# Fitting a helical minibinder to a HEPN domain protein

A lone histidine sits among the aromatic, aliphatic and polar side chains of this binding site. The target is pEK499-p136 HEPN domain-containing protein from unclassified Candidatus Micrarchaeota, or possibly one domain of it.

Target sequence: MKKHERKTDQELFQQLVLEFHGLRGVRFLSIITHLYVNYFVNELVCREFKHPEKVIDDKDLGEFNNKLSLLKARGFFDGQKELEKNVELLTRIRNYYAHNITSKGLPMEVSDRVKELKALPEFKNEKKGFFAPFLYGNELEDLFRVHAIQTILVLAKEARS

Starting binder, 78 residues: GVEEVLDKLYDASKEFARIRKMGDKKKKREEFEKLLKEAKKIKKEIEEEINKHPEVLSLYLGWFIILTIISKIENALA

The two are predicted to dock like this:
């Protein structure tokens, strides 16, 4: 039986930095992003439910979309609609590549979803130059990278509340 | 402190963007070499601040940024 193993913030974010650093392509970025999104969704389930193992370790409820639906039903995303939208979009992008394992490019289904990612309120006042190092010259890949990192960081912040 | 390190990072990010746009290849290389030394110093300071304040999320975002700056400069100088 698989359990959610809690890790320190330093351990998680150091690993995230090393995995994301220099990574190219929305396919690979979306896969790595989902690992951390899923981790923090599990942390939120642990906060929101009296018996989180009955969700996380369940063969059906433990699937990511079911955990997300449970959090929505609990009202977790009330007042955080940009965060909710980003989590859904990131999930759909990752699921596209999971079902299309030979796809390497940015098909219309992926690129349209990348364009829908939102700047989160916690980061709307960031100066443009602050993200210049993320710009690898591919507009959609760079957009994905910035908003994926923002989404992970906000989920982490919410999991600690 | 944390604010001071992140201010240095912001300045380095602006400097990276400026140097990247330079047309003179020789001067661009000289400027990148100078920035690389400063970026490695900022990386060390960010890592020290993370050890002191591991709960501060902006430090990890800063760590992403400085590692990316260093990598891009090293690739440009290779």
């Amino acid at each position: 039986m698989k359990k959610h193993e809690r890790k320190t913030d330093q351990e998680l974010f150091q690993q995230l930095v090393l995995e994301f650093h220099g990574l190219r392509g929305v396919r690979f970025l979306s896969i790595i992003t989902h690992l951390y999104v899923n981790y923090f969704v599990n942390e939120l389930v642990c906060r929101e439910f009296k018996h989180p193992e009955k969700v996380i370790d369940d063969k059906d409820l433990g699937e990511f979309n079911n955990k997300l639906s449970l959090l929505k039903a609990r009202g977790f995303f009330d007042g955080q609609k940009e965060l909710e939208k980003n989590v859904e979009l990131l999930t759909r992008i990752r699921n596209y590549y999971a079902h299309n394992i030979t796809s390497k490019g940015l098909p219309m289904e992926v690129s349209d979803r990348v364009k829908e990612l939102k700047a989160l309120p916690e980061f709307k006042n960031e100066k443009k130059g602050f993200f210049a190092p993320f710009l690898y010259g591919n507009e959609l890949e760079d957009l994905f990278r910035v908003h994926a990192i923002q989404t992970i960081l906000v989920l982490a912040k919410e999991a600690r509340s | 402190g944390v604010e001071e390190v992140l201010d240095k990072l912001y300045d380095a990010s602006k400097e990276f963007a400026r140097i990247r746009k330079m047309g003179d290849k020789k001067k661009k290389r000289e400027e990148f070499e100078k920035l690389l030394k400063e970026a490695k110093k900022i990386k060390k300071e960010i890592e020290e601040e993370i050890n002191k304040h591991p709960e501060v999320l902006s430090l990890y975002l800063g760590w992403f940024i400085i590692l990316t700056i260093i990598s891009k400069i090293e690739n440009a100088l290779a």

Every structure and binding effect here is computed rather than measured. Each step mutates the template, meaning the best design so far, which changes only when a variant beats it.

## Step 1: L9M

Problem: Can the L9M variant out-bind the template?

Solution: No, it is predicted to tie. In the binder's first helix, Leu9 rests on target Phe130, while methionine meets Phe131 instead. One hydrophobic contact seems to replace another, and Leu9 stays.

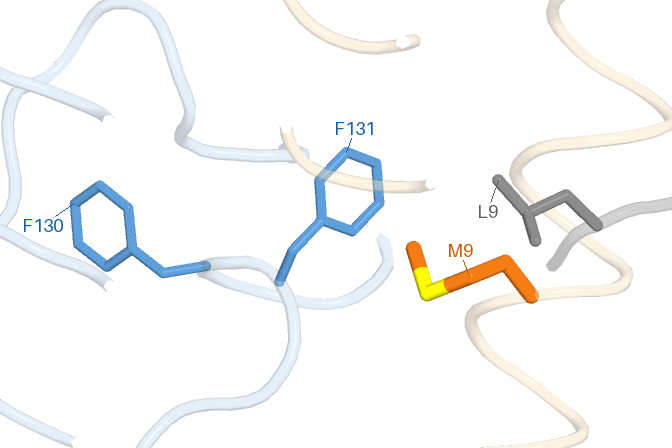
L9M near target Phe130 and Phe131, with the old side chain gray, the new one orange and the target's residues blue. These views use one predicted model apiece and draw its polar contacts as dashes; only those that persist from model to model count as bonds in the text.

## Step 2: Y10L and F64Y

Problem: Would this double mutant bind less well than the template?

Solution: No, it is predicted to bind better, and both mutations are kept. Binder position 10, in the first helix, gives up target Lys127 and Phe130. In the third helix, Tyr64 keeps target Val17, Phe20 and Ile149, and trades Phe134 for His21 and Arg145. A hydroxyl may suit these polar neighbours, though this step cannot separate the mutations.

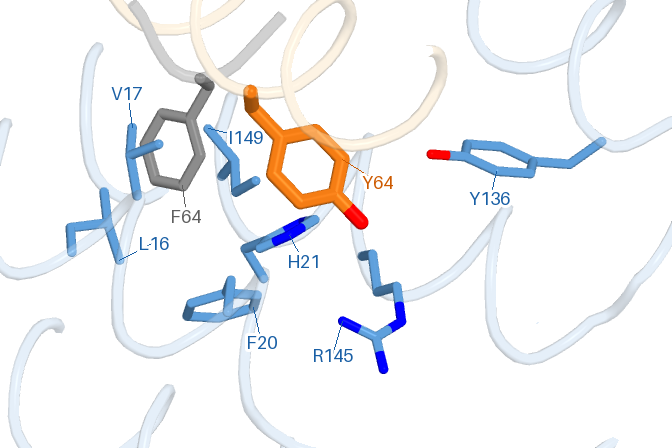
F64Y among target Val17, Phe20, His21, Arg145 and Ile149.

## Step 3: E3Y and L9Y

Problem: Do E3Y and L9Y hurt or help binding?

Solution: They hurt badly in the prediction, leaving no reliable placement for the binder. Neither first-helix position steadily touches the target in this template, so contacts don't explain the loss.

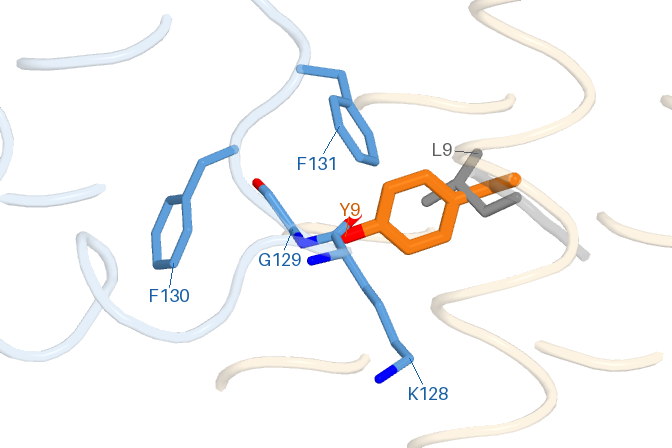
L9Y beside target Phe130 and Phe131.

## Step 4: L67Q and I69V

Problem: Would this variant outcompete the template for the target?

Solution: No, it is expected to lose heavily, and its docking becomes uncertain. In the binder's third helix, Leu67 lies against target His21, while Ile69 has no lasting partner. Polar glutamine may spoil the histidine contact, but either mutation could be responsible.

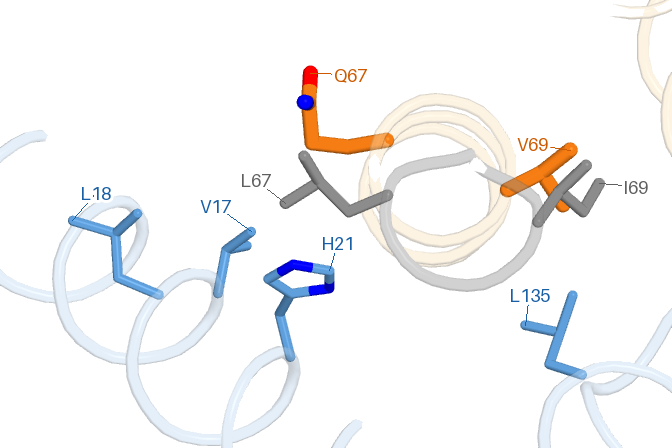
L67Q and I69V with target Val17, Leu18, His21 and Leu135.

## Step 5: Y64F

Problem: Is binding lower or higher after Y64F?

Solution: Much lower, as modelled. Without its hydroxyl, the ring leaves target Phe20, His21 and Arg145 for Leu16 and Phe134, and the binder shifts. This reversal isolates binder Tyr64 and suggests that it drives the gain in step 2.

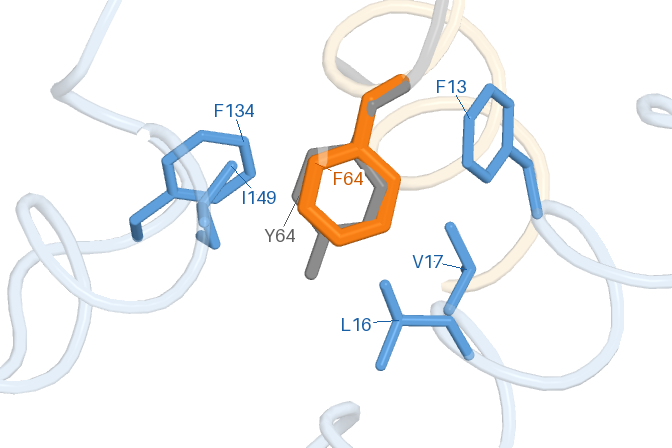
Y64F among target Leu16, Val17, Phe134 and Ile149.

## Step 6: W63G

Problem: Is W63G positive, negative or null for affinity?

Solution: Strongly negative, by prediction. Trp63, in the binder's third helix, covers target Gln14, Val17 and Leu18, whereas glycine only grazes Val17. Removing the broad ring probably uncovers this patch, and glycine may also loosen the helix.

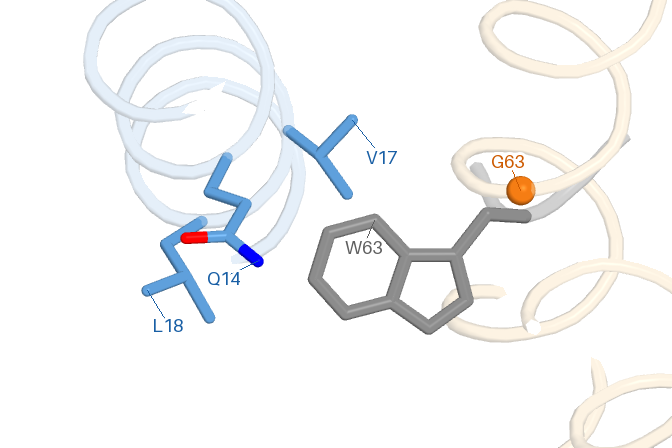
W63G opposite target Gln14, Val17 and Leu18.

## Step 7: I50K

Problem: Can the I50K variant out-bind the template?

Solution: No, its computed binding falls short. Ile50, in the binder's second helix, leans on target Gln10. Lysine merely brushes target Asp9 as the binder moves, so the new charge apparently cannot replace the lost packing.

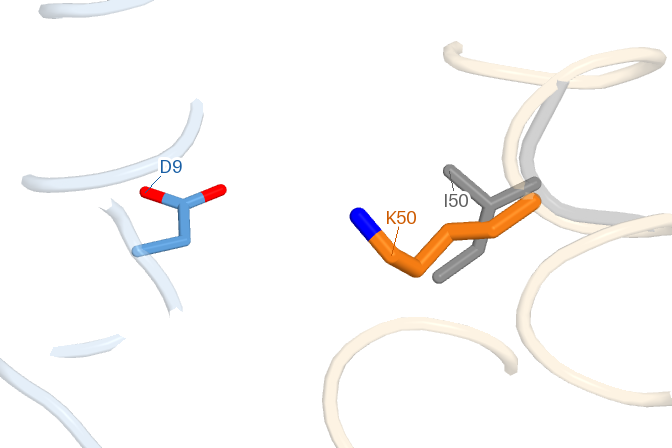
I50K near target Asp9.

## Step 8: L57Q

Problem: Would the L57Q variant bind less well than the template?

Solution: Yes, far less well in the prediction, with no dependable bound arrangement. Leu57, early in the binder's third helix, nestles among target Phe13, Phe123, Leu153 and Lys157. This largely greasy pocket probably suits a polar amide poorly.

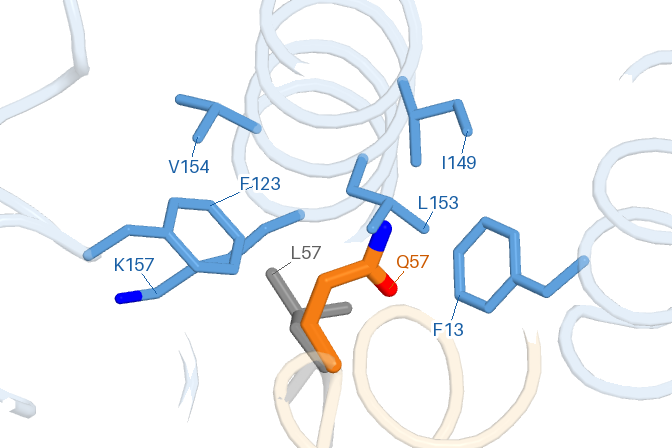
L57Q among target Phe13, Phe123, Leu153 and Lys157.

## Step 9: S13N

Problem: Does S13N hurt or help binding?

Solution: It is predicted to hurt greatly, and no convincing complex emerges. Ser13, in the binder's first helix, has no stable target contact in this template. Asparagine might crowd the interface, but the contacts leave the cause open.

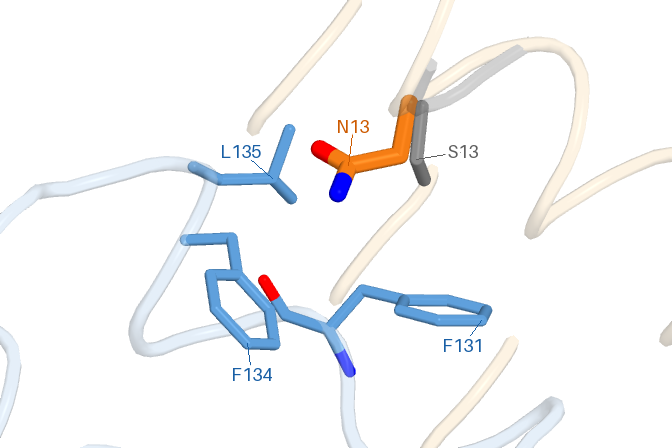
S13N near target Phe131, Phe134 and Leu135.

## Step 10: E3L and L67V

Problem: Would this variant outcompete the template?

Solution: No, it is expected to lose by a wide margin. Binder position 3 still lacks a steady partner, while Val67 scarcely reaches target His21, and the binder slides. The shorter side chain is a plausible cause, though the pair leaves this unsettled.

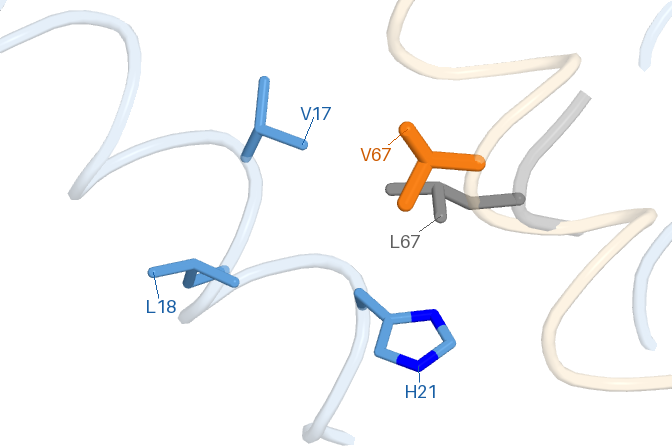
L67V beside target Val17, Leu18 and His21.

## Step 11: S58M

Problem: Is binding lower or higher after S58M?

Solution: Higher, as modelled, so Met58 joins the template. In the binder's third helix, serine's hydrogen bond to target Glu126 gives way to packing against Phe123 and Phe131. A long, flexible, nonpolar side chain seems to suit these rings.

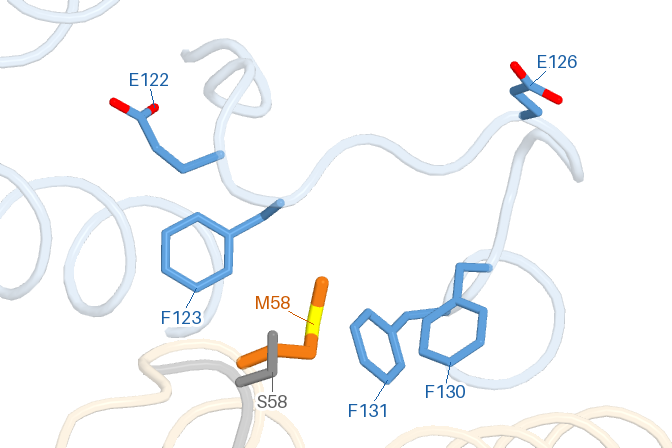
S58M with target Phe123, Glu126 and Phe131.

## Step 12: L9E and L10F

Problem: Is this pair positive, negative or null for affinity?

Solution: Strongly negative, by prediction. In this template, binder Leu9 and Leu10 touch target Phe131 and Phe130, respectively. Phe10 reaches target Lys127, Lys128 and Phe131, but binder positions 9, 58 and 65 all lose Phe131. Glutamate's charge may disturb this hydrophobic cluster, although neither mutation is tested alone.

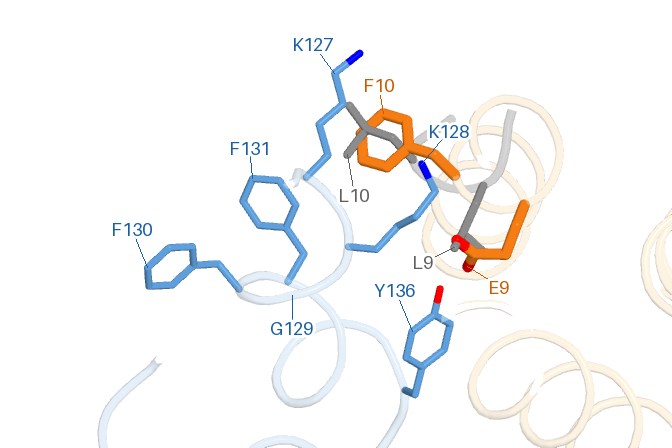
L9E and L10F near target Lys127, Lys128, Phe130 and Phe131.

## Step 13: L10Y

Problem: Can the L10Y variant out-bind the template?

Solution: Yes, the prediction says it can, and the restored Tyr10 is kept. It exchanges leucine's contact with target Phe130 for Lys128 and Phe131. The ring may offer both a broader surface, outweighing binder Met58's loss of Phe131.

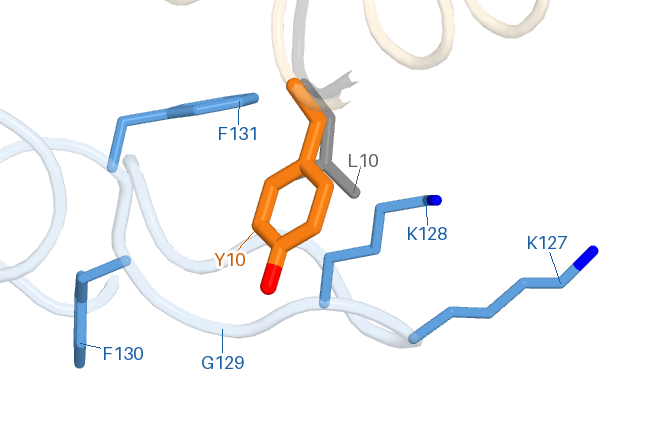
L10Y beside target Lys128, Phe130 and Phe131.

## Step 14: L67V

Problem: Would the L67V variant bind less well than the template?

Solution: Yes, its computed binding is far weaker. Valine loses target His21 and only skims Val17, while binder Ile50, Asn51 and Pro54 all release target Gln10. Now isolated, the mutation suggests that this position needs leucine's reach as well as its hydrophobicity.

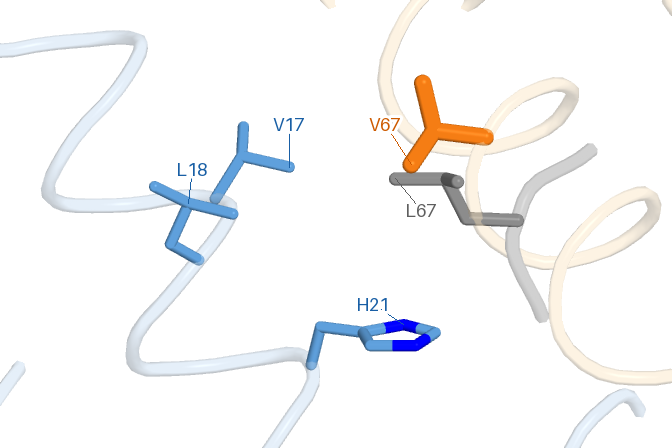
L67V opposite target Val17, Leu18 and His21.

## Step 15: M58L

Problem: Does M58L hurt or help binding?

Solution: It hurts predicted binding. Both side chains touch target Phe123, so the contacts don't explain the difference. Unbranched methionine may simply fit the ring better.

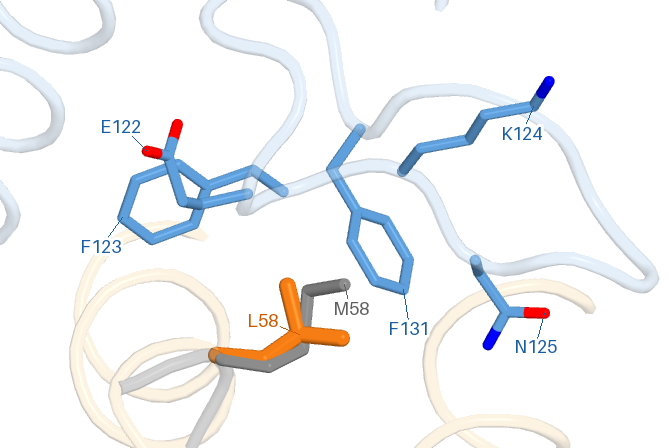
M58L near target Phe123 and Phe131.

## Step 16: L57R

Problem: Would the L57R variant outcompete the template?

Solution: No, it is expected to lose badly. Arginine retains target Phe13 and Leu153 and forms a salt bridge with Asp9, but loses Phe123 and Lys157 as the binder shifts. As with glutamine, the pocket appears to prefer a nonpolar occupant.

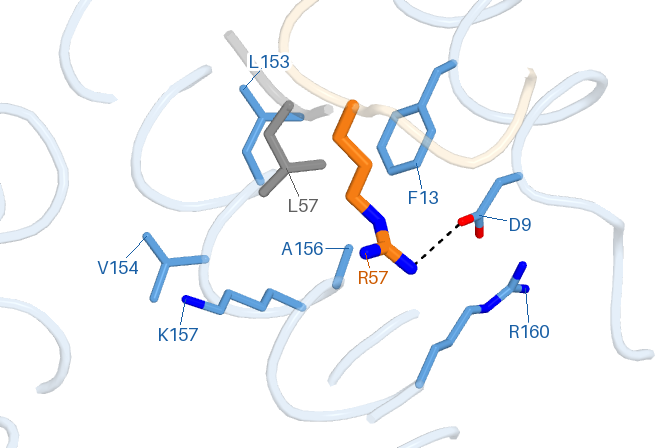
L57R among target Asp9, Phe13, Leu153 and Lys157.

## The resulting design

The best design comes from step 13. It differs from the start only by S58M and F64Y, and is predicted to bind far better, with a confidently modelled interface.

Final sequence: GVEEVLDKLYDASKEFARIRKMGDKKKKREEFEKLLKEAKKIKKEIEEEINKHPEVLMLYLGWYIILTIISKIENALA

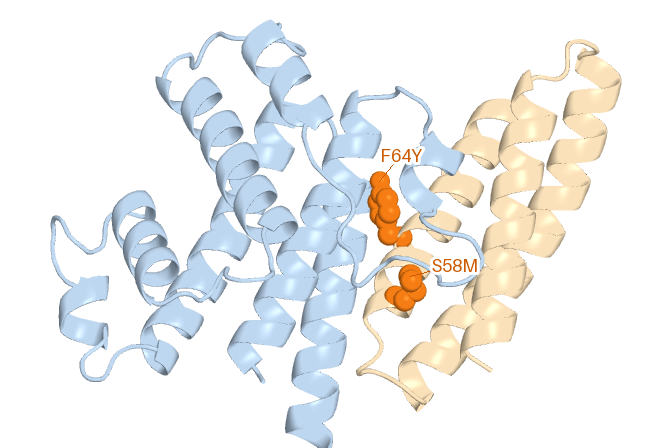
The final complex, with the target pale blue, the binder pale orange, and the S58M and F64Y side chains as orange spheres.

## What this target wants

The predictions favor an interface carried by the binder's third helix. Nonpolar Leu57 fills the pocket around target Phe13, flexible Met58 meets target Phe123, and broad Trp63 covers target Val17 and Leu18. Binder Tyr64 offers a polar-tipped ring to target His21 and Arg145, while binder Leu67 reaches the same histidine. From the other helices, Tyr10 adds packing against target Lys128 and Phe131, and Ile50 against target Gln10.

The predictions disfavor polar or charged residues at binder position 57, lysine at 50, leucine at 58, asparagine at 13, and trimming the side chains at 63, 64 or 67. Tyrosine and glutamate at position 9 are also suspect, though each appears only alongside another mutation.